The target was a bacterial DUF5615 domain-containing protein.

Target sequence: MKFLIDAQLPRRFCDWLALAGHDALHTLDLPMGNRTTDAEIIEFADGQDRIVVTKDDDFVQSHLVHGQPRRLLLVATGNISNRELEILMNKNLLNITTALDTSHYVEVGREKLVCHG

Starting nanobody, numbered sequentially along the chain: EVQLVESGGGVVQPGGSLRLSCAASGFTFDISFMYWYRQAAGIERELIASITSRGITNYVDSVKGRFTISRDNSENTMYLQMNSLRAEDTGLYYCTAFIVRRSSSGIASIALYWGQGTLVTVSS

Predicted structure:
């Protein structure tokens, strides 16, 4: 699968996905870096058929209202350490990618996955 | 082979206007994000404007309201309209393409490609 990781998530998130055989880019690798707007993130992701991975509810609102980003993974864990996030992702990655095969909008929480639509 | 060729630079009085062009080849222009950078003498290159494949624009504060980035995907060309030029706008202007490449194994990497630049001189 192809992913674009929002700047609020750690750059090592890309490494976890790459080790599992996925294509992952981070928004800080774009030339505007931290100045990259939500609109630029959405167009880059949708133009390359990438799933936007974010903690930011603004992407959820845009997805629901405008259908953009077309594919979304919301990290709805609250404030957890990078180690806790790594453990969560490694434990659940197969379930997350399986859910993303059939759903355009998936939430990952500390204890459950939620598939939307 | 990626090629980016800037043109339209020149000497202009303060308050004047110039339009820069960037002719692009060797990659899929209509899905690529494009950028203008500039470099004054003794200063690092600075990003000044960006345009997405669908035409969404972003500007740094120093040029916002004075410069307009645009593109023509049918002609593989990007433009920079520069109005209300000031002495501090003097410098070498570069066209830049952001390209995602994939290996045969499907691993993505990113690269920035640069033109040779076109000189803009704003003289009092």
């Amino acid at each position: 699968m192809k992913f674009l990781i929002d700047a609020q998530l750690p750059r090592r998130f890309c490494d976890w996905l790459a080790l599992a055989g996925h294509d992952a880019l981070h928004t800080l690798d774009l030339p505007m870096g931290n100045r990259t707007t939500d609109a630029e993130i959405i167009e880059f992701a949708d133009g390359q058929d990438r799933i936007v991975v974010t903690k930011d509810d603004d992407f959820v609102q845009s997805h629901l209202v405008h259908g953009q980003p077309r594919r979304l993974l919301l990290v709805a864990t609250g404030n957890i350490s990078n180690r806790e996030l790594e453990i969560l992702m490694n434990k659940n990655l197969l379930n997350i990618t399986t859910a993303l095969d059939t759903s355009h909008y998936v939430e990952v929480g500390r204890e459950k996955l939620v598939c939307h639509g | 082979e990626v090629q980016l060729v800037e043109s339209g630079g020149g000497v202009v009085q303060p308050g004047g206007s110039l339009r820069l062009s960037c002719a692009a080849s060797g990659f899929t222009f209509d899905i690529s994000f494009m950028y203008w950078y500039r470099q004054a003498a003794g200063i690092e290159r600075e990003l000044i404007a960006s345009i997405t494949s669908r035409g969404i624009t972003n500007y740094v504060d120093s040029v916002k309201g004075r410069f307009t980035i645009s593109r023509d995907n049918s002609e593989n060309t990007m433009y920079l309209q520069m109005n209300s030029l000031r002495a501090e706008d003097t410098g070498l202007y570069y066209c830049t393409a952001f390209i995602v490449r994939r290996s045969s194994s499907g691993i993505a990497s990113i690269a920035l490609y640069w033109g040779q630049g076109t000189l803009v001189t704003v003289s009092s």

All structures and mutational effects described here were computed, and none was measured experimentally.

The first mutant combined F33W in CDR1 with F98L in CDR3. Binder F33 lay against E43 and F44 on a target helix, while F98 touched target L30, P31 and F44. The pair was predicted to stabilize the complex greatly, and this mutant became the parent sequence. W33 extended to target E40, whereas L98 gave up L30. Binder A108, I110 and L112 gained contacts with target L25, L30 and P31, respectively, although binder S50 lost a hydrogen bond to E40. The larger indole may have covered more of the helix while the smaller leucine let CDR3 settle closer, but their contributions could not be separated.

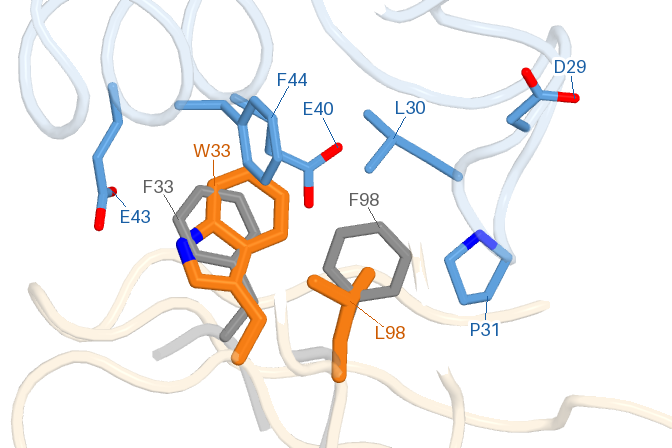
F33W and F98L near target L30, P31, E40, E43 and F44, with old side chains in gray, new ones in orange and target residues in blue. Here and below, any dashes link polar atoms that lie close in one sampled model; some don't hold up in repeat predictions, and the text doesn't count them.

R102T replaced a CDR3 arginine that formed a salt bridge with target D23 and lay near the positive charge of target R50. Predicted binding was essentially unchanged, and the parent sequence was kept. T102 only grazed D23, so the loss of an attraction may have been offset by relief of a repulsion.

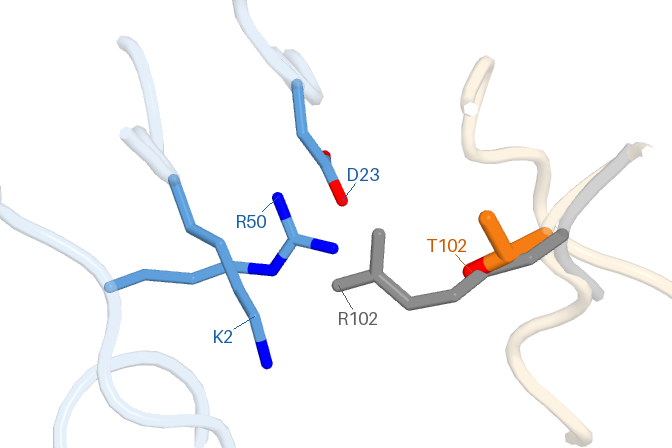
R102T beside target K2, D23 and R50.

In CDR2, S53A and R54K altered two residues whose backbones hydrogen-bonded to target E43. The serine made a further hydrogen bond to that glutamate, and the arginine rested against it. This mutant was a better predicted binder, and both mutations were carried forward. The backbone bonds survived, K54 still lay against E43, and binder T52 gained contact with target E40. The serine hydroxyl thus appeared dispensable, although the contacts did not clearly explain the improvement.

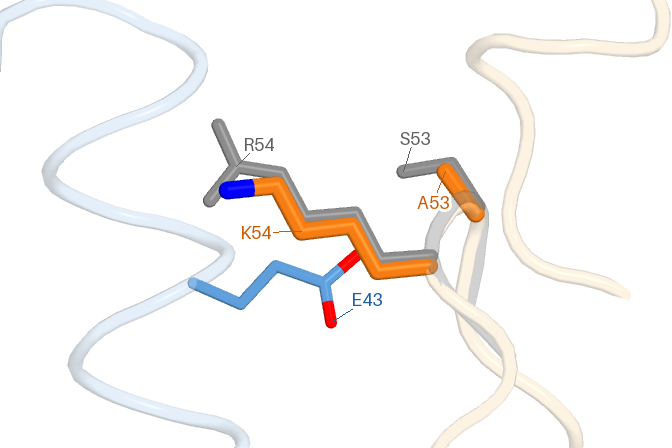
S53A and R54K at target E43.

Y35W and R102E were introduced together, changing a tyrosine that touched P31 in a target loop and the arginine paired with target D23. The calculation strongly disfavored the combination, which was discarded. W35 still touched P31, but E102 had no persistent partner. Binder S50 also separated from target M32, and binder T52 and I56 from E40. The bulkier tryptophan may have displaced CDR2, although a cost from the charge reversal could not be excluded.

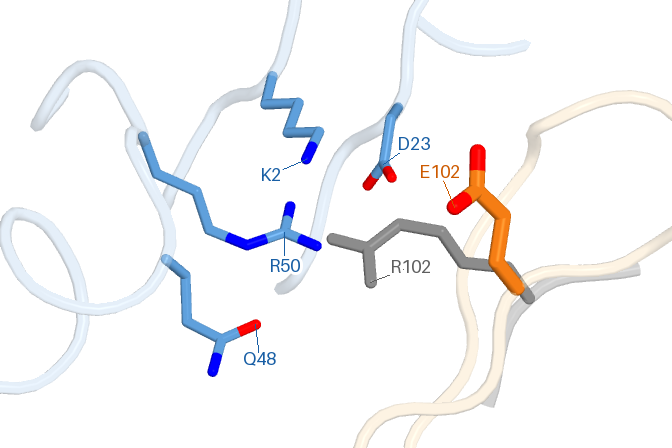
R102E with target K2, D23, Q48 and R50.

A108S added a hydroxyl to a CDR3 alanine that rested on L25 in a target strand. The mutation was predicted to stabilize the complex and entered the parent sequence. S108 retained the L25 contact, hydrogen-bonded to target D23 and R50, and made a backbone hydrogen bond to D23. Binder R102 gained contact with target K2, while binder L98 and V100 lost F44 and L25, respectively. Serine probably suited this site because its small, neutral side chain can both donate and accept hydrogen bonds between oppositely charged neighbors.

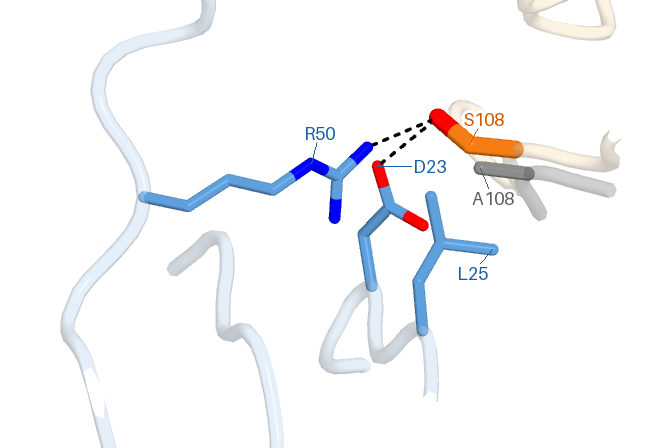
A108S among target D23, L25 and R50.

The next mutant carried I56A and N58S in CDR2. I56 had covered target A39 and E40, while N58 touched target M32 and E40 and hydrogen-bonded to E40 and the R35 backbone. The result was a poorer predicted binder and was not retained. A56 merely brushed target E43, S58 kept only the bond to E40, and binder S50 lost M32. Both replacements were plausibly too short to reach all their former partners.

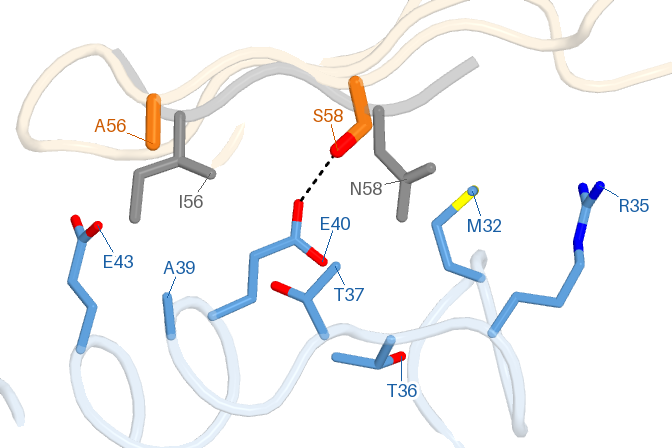
I56A and N58S facing target M32, R35, A39, E40 and E43.

N58E changed the same asparagine and was paired with V100Y, at a CDR3 valine that contacted target F44 and Q48. Together they were expected to hurt binding severely, so the parent sequence stood. E58 lost the asparagine's hydrogen bonds and placed a negative charge near target E40. Y100 exchanged F44 for L25 and hydrogen-bonded to target R50. Repulsion between the glutamates was a likely cause, though the bulky tyrosine may have contributed.

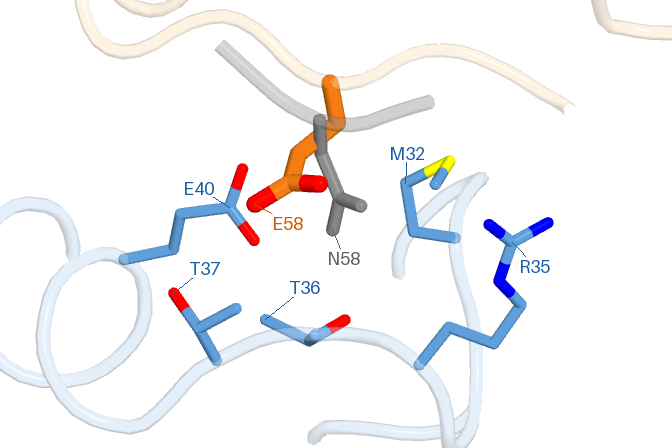
N58E near target M32, R35, T37 and E40.

S50V exchanged a CDR2 serine lying against target M32 for a branched, nonpolar residue. The calculation showed no clear preference, and serine was retained. V50 also contacted M32, while binder T52 and I56 lost contact with target E40. Either small side chain seemed adequate beside the methionine.

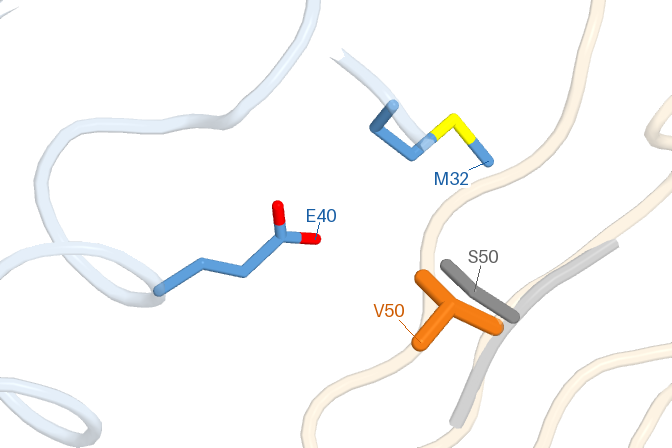
S50V next to target M32 and E40.

Within CDR3, L98A shortened the leucine touching target P31, and S108L replaced the serine bonded to target D23 and R50. A large destabilization was predicted, and neither mutation was kept. A98 made no lasting contact, and L108 lay against D23 and L25 without hydrogen bonds. Binder V100 also shifted from target Q48 to L25. The penalty could have reflected lost nonpolar packing at P31, a hydrophobic group pressed against a carboxylate, or both.

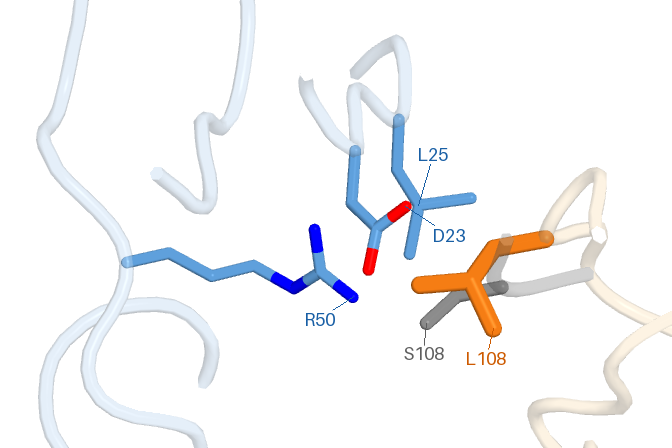
S108L with target D23, L25 and R50.

Another CDR3 mutant combined R102K with I107L. R102 paired with target D23 and touched K2, close to the like charges of K2 and R50, whereas I107 only skimmed target H22 and D23. The mutant was neither favored nor disfavored by the calculation, leaving the parent sequence in place. K102 scarcely reached D23, and L107 made only glancing contact with target A18, H22 and D23. Both positions appeared peripheral, with the salt bridge again offering little net benefit.

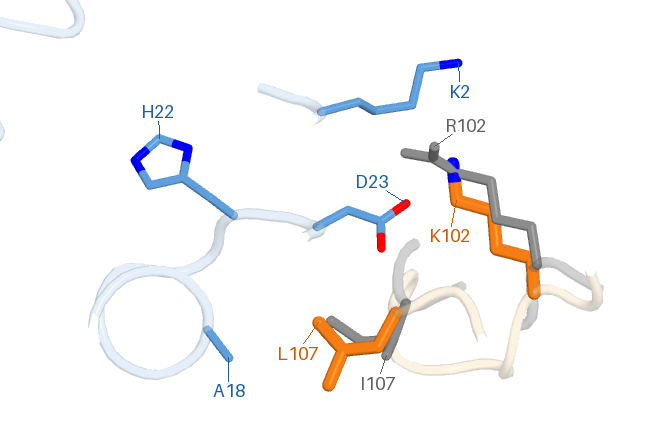
R102K and I107L near target K2, A18, H22 and D23.

I110P placed proline at a CDR3 position where isoleucine spanned target L25, D29 and L30. It was predicted to destabilize the complex and was set aside. P110 retained only a marginal contact with L25, and binder T52 and R102 lost their packing against target E40 and K2. Proline probably lacked the reach to cover this largely nonpolar patch, and its ring may also have constrained the loop.

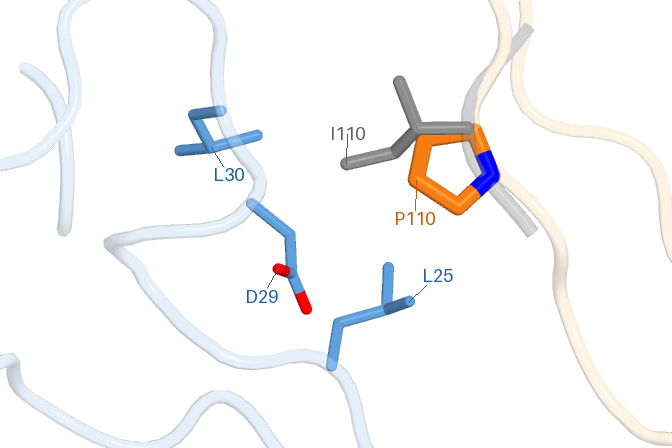
I110P opposite target L25, D29 and L30.

N58S was then combined with L112I, altering the asparagine that linked target M32, R35 and E40 and a CDR3 leucine resting on target P31. The calculation disfavored this mutant, and it was dropped. I112 preserved the P31 contact, but S58 again held only the E40 hydrogen bond, and binder S50 lost M32. The recurrence of these losses pointed to N58S, although it was never tested alone.

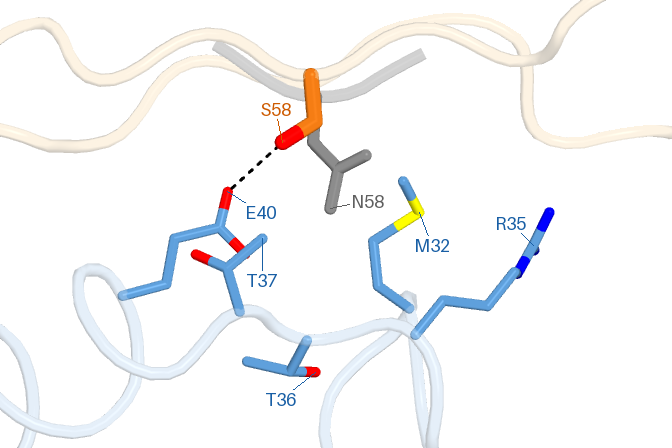
N58S beside target M32, R35, T37 and E40.

N58M and R102E replaced the asparagine bonded to target R35 and E40 and the arginine paired with target D23. This combination was expected to hurt binding and was not adopted. M58 lay against target M32 and T37 without hydrogen bonds, binder S50 lost M32, and E102 brought its negative charge near D23. Nonpolar contact seemingly could not substitute for the amide's bonds, though repulsion at D23 remained a possible contributor.

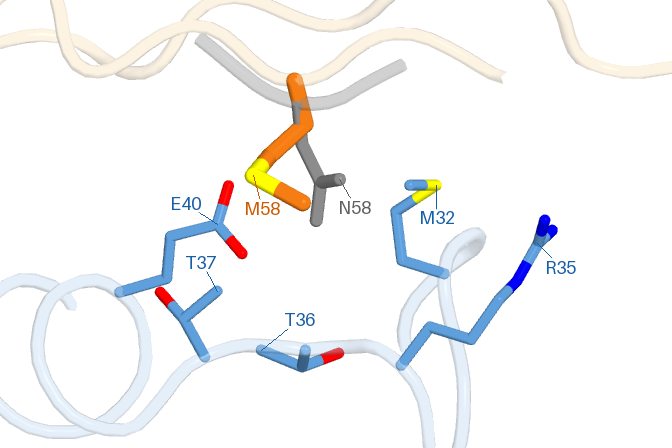
N58M among target M32, R35, T37 and E40.

R102E was also paired with Y59W, at a CDR2 tyrosine whose backbone hydrogen-bonded to target R35. The predicted stability of the complex stayed about the same, and the parent sequence was retained. W59 lost that bond and lightly touched target M32, while E102 again sat near D23. Unless the two effects cancelled, the charge reversal cost little, suggesting that Y35W and N58M had been the main liabilities in the earlier R102E mutants.

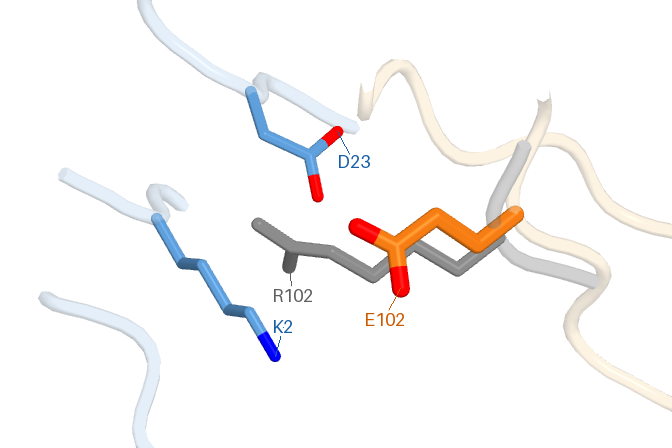
R102E near target K2 and D23.

S108E and I110Y changed the serine bonded to target D23 and R50 and the isoleucine covering target L25, D29 and L30. The mutant was a far poorer predicted binder and was rejected. E108 formed salt bridges with target K2 and R50 but lost the serine's hydrogen bonds and approached the negative D23. Y110 kept L25 but left D29 and L30 for target F44 and Q48, hydrogen-bonding to the latter. Binder L98 lost target P31, and binder T52 and I56 lost E40. The larger side chains may have made their new contacts at the expense of the fit elsewhere.

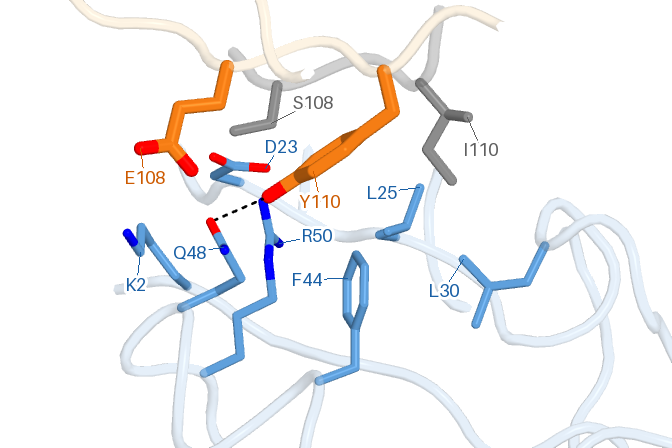
S108E and I110Y with target K2, D23, L25, L30, F44, Q48 and R50.

The best design overall carried F33W, S53A, R54K, F98L and A108S. It was a far better predicted binder than the starting nanobody, and its interface was modelled with confidence.

Final sequence: EVQLVESGGGVVQPGGSLRLSCAASGFTFDISWMYWYRQAAGIERELIASITAKGITNYVDSVKGRFTISRDNSENTMYLQMNSLRAEDTGLYYCTALIVRRSSSGISSIALYWGQGTLVTVSS

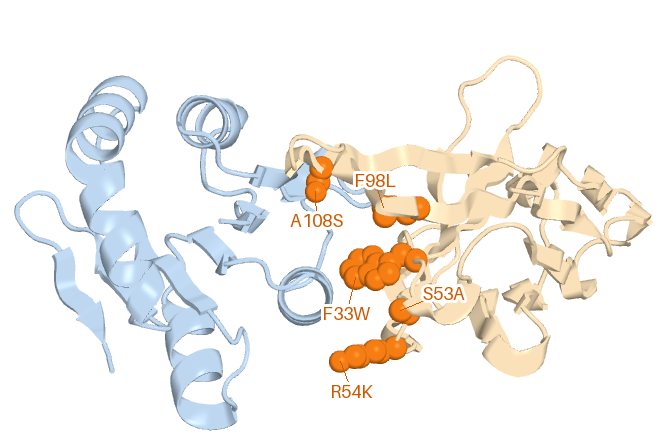
The final complex, with the target in pale blue, the binder in pale orange and side chains that differ from the start as orange spheres.

Taken together, the predictions favored a binder that combined fitted nonpolar packing with compact, neutral hydrogen-bonding residues. At the target helix bearing E40, E43 and F44, the preferred design used a large aromatic residue at binder position 33, aliphatic residues at 56 and 100, and hydrogen bonds to E43 from T52 and the backbone of positions 53 and 54. Binder Y35, L47, L98 and L112 surrounded target P31, and I110 covered target L25 and L30. Asparagine was preferred at binder position 58, bridging target E40 and the R35 backbone, and serine at 108, bridging target D23 and R50. Binder positions 50, 59, 102 and 107 appeared tolerant of the substitutions tried. The calculations argued against proline at 110 and, on the less direct evidence of paired mutations, against replacing N58, trimming 56 or 98 to alanine, enlarging 35, 108 or 110, and placing glutamate at 58 or 108 beside the target's acidic residues.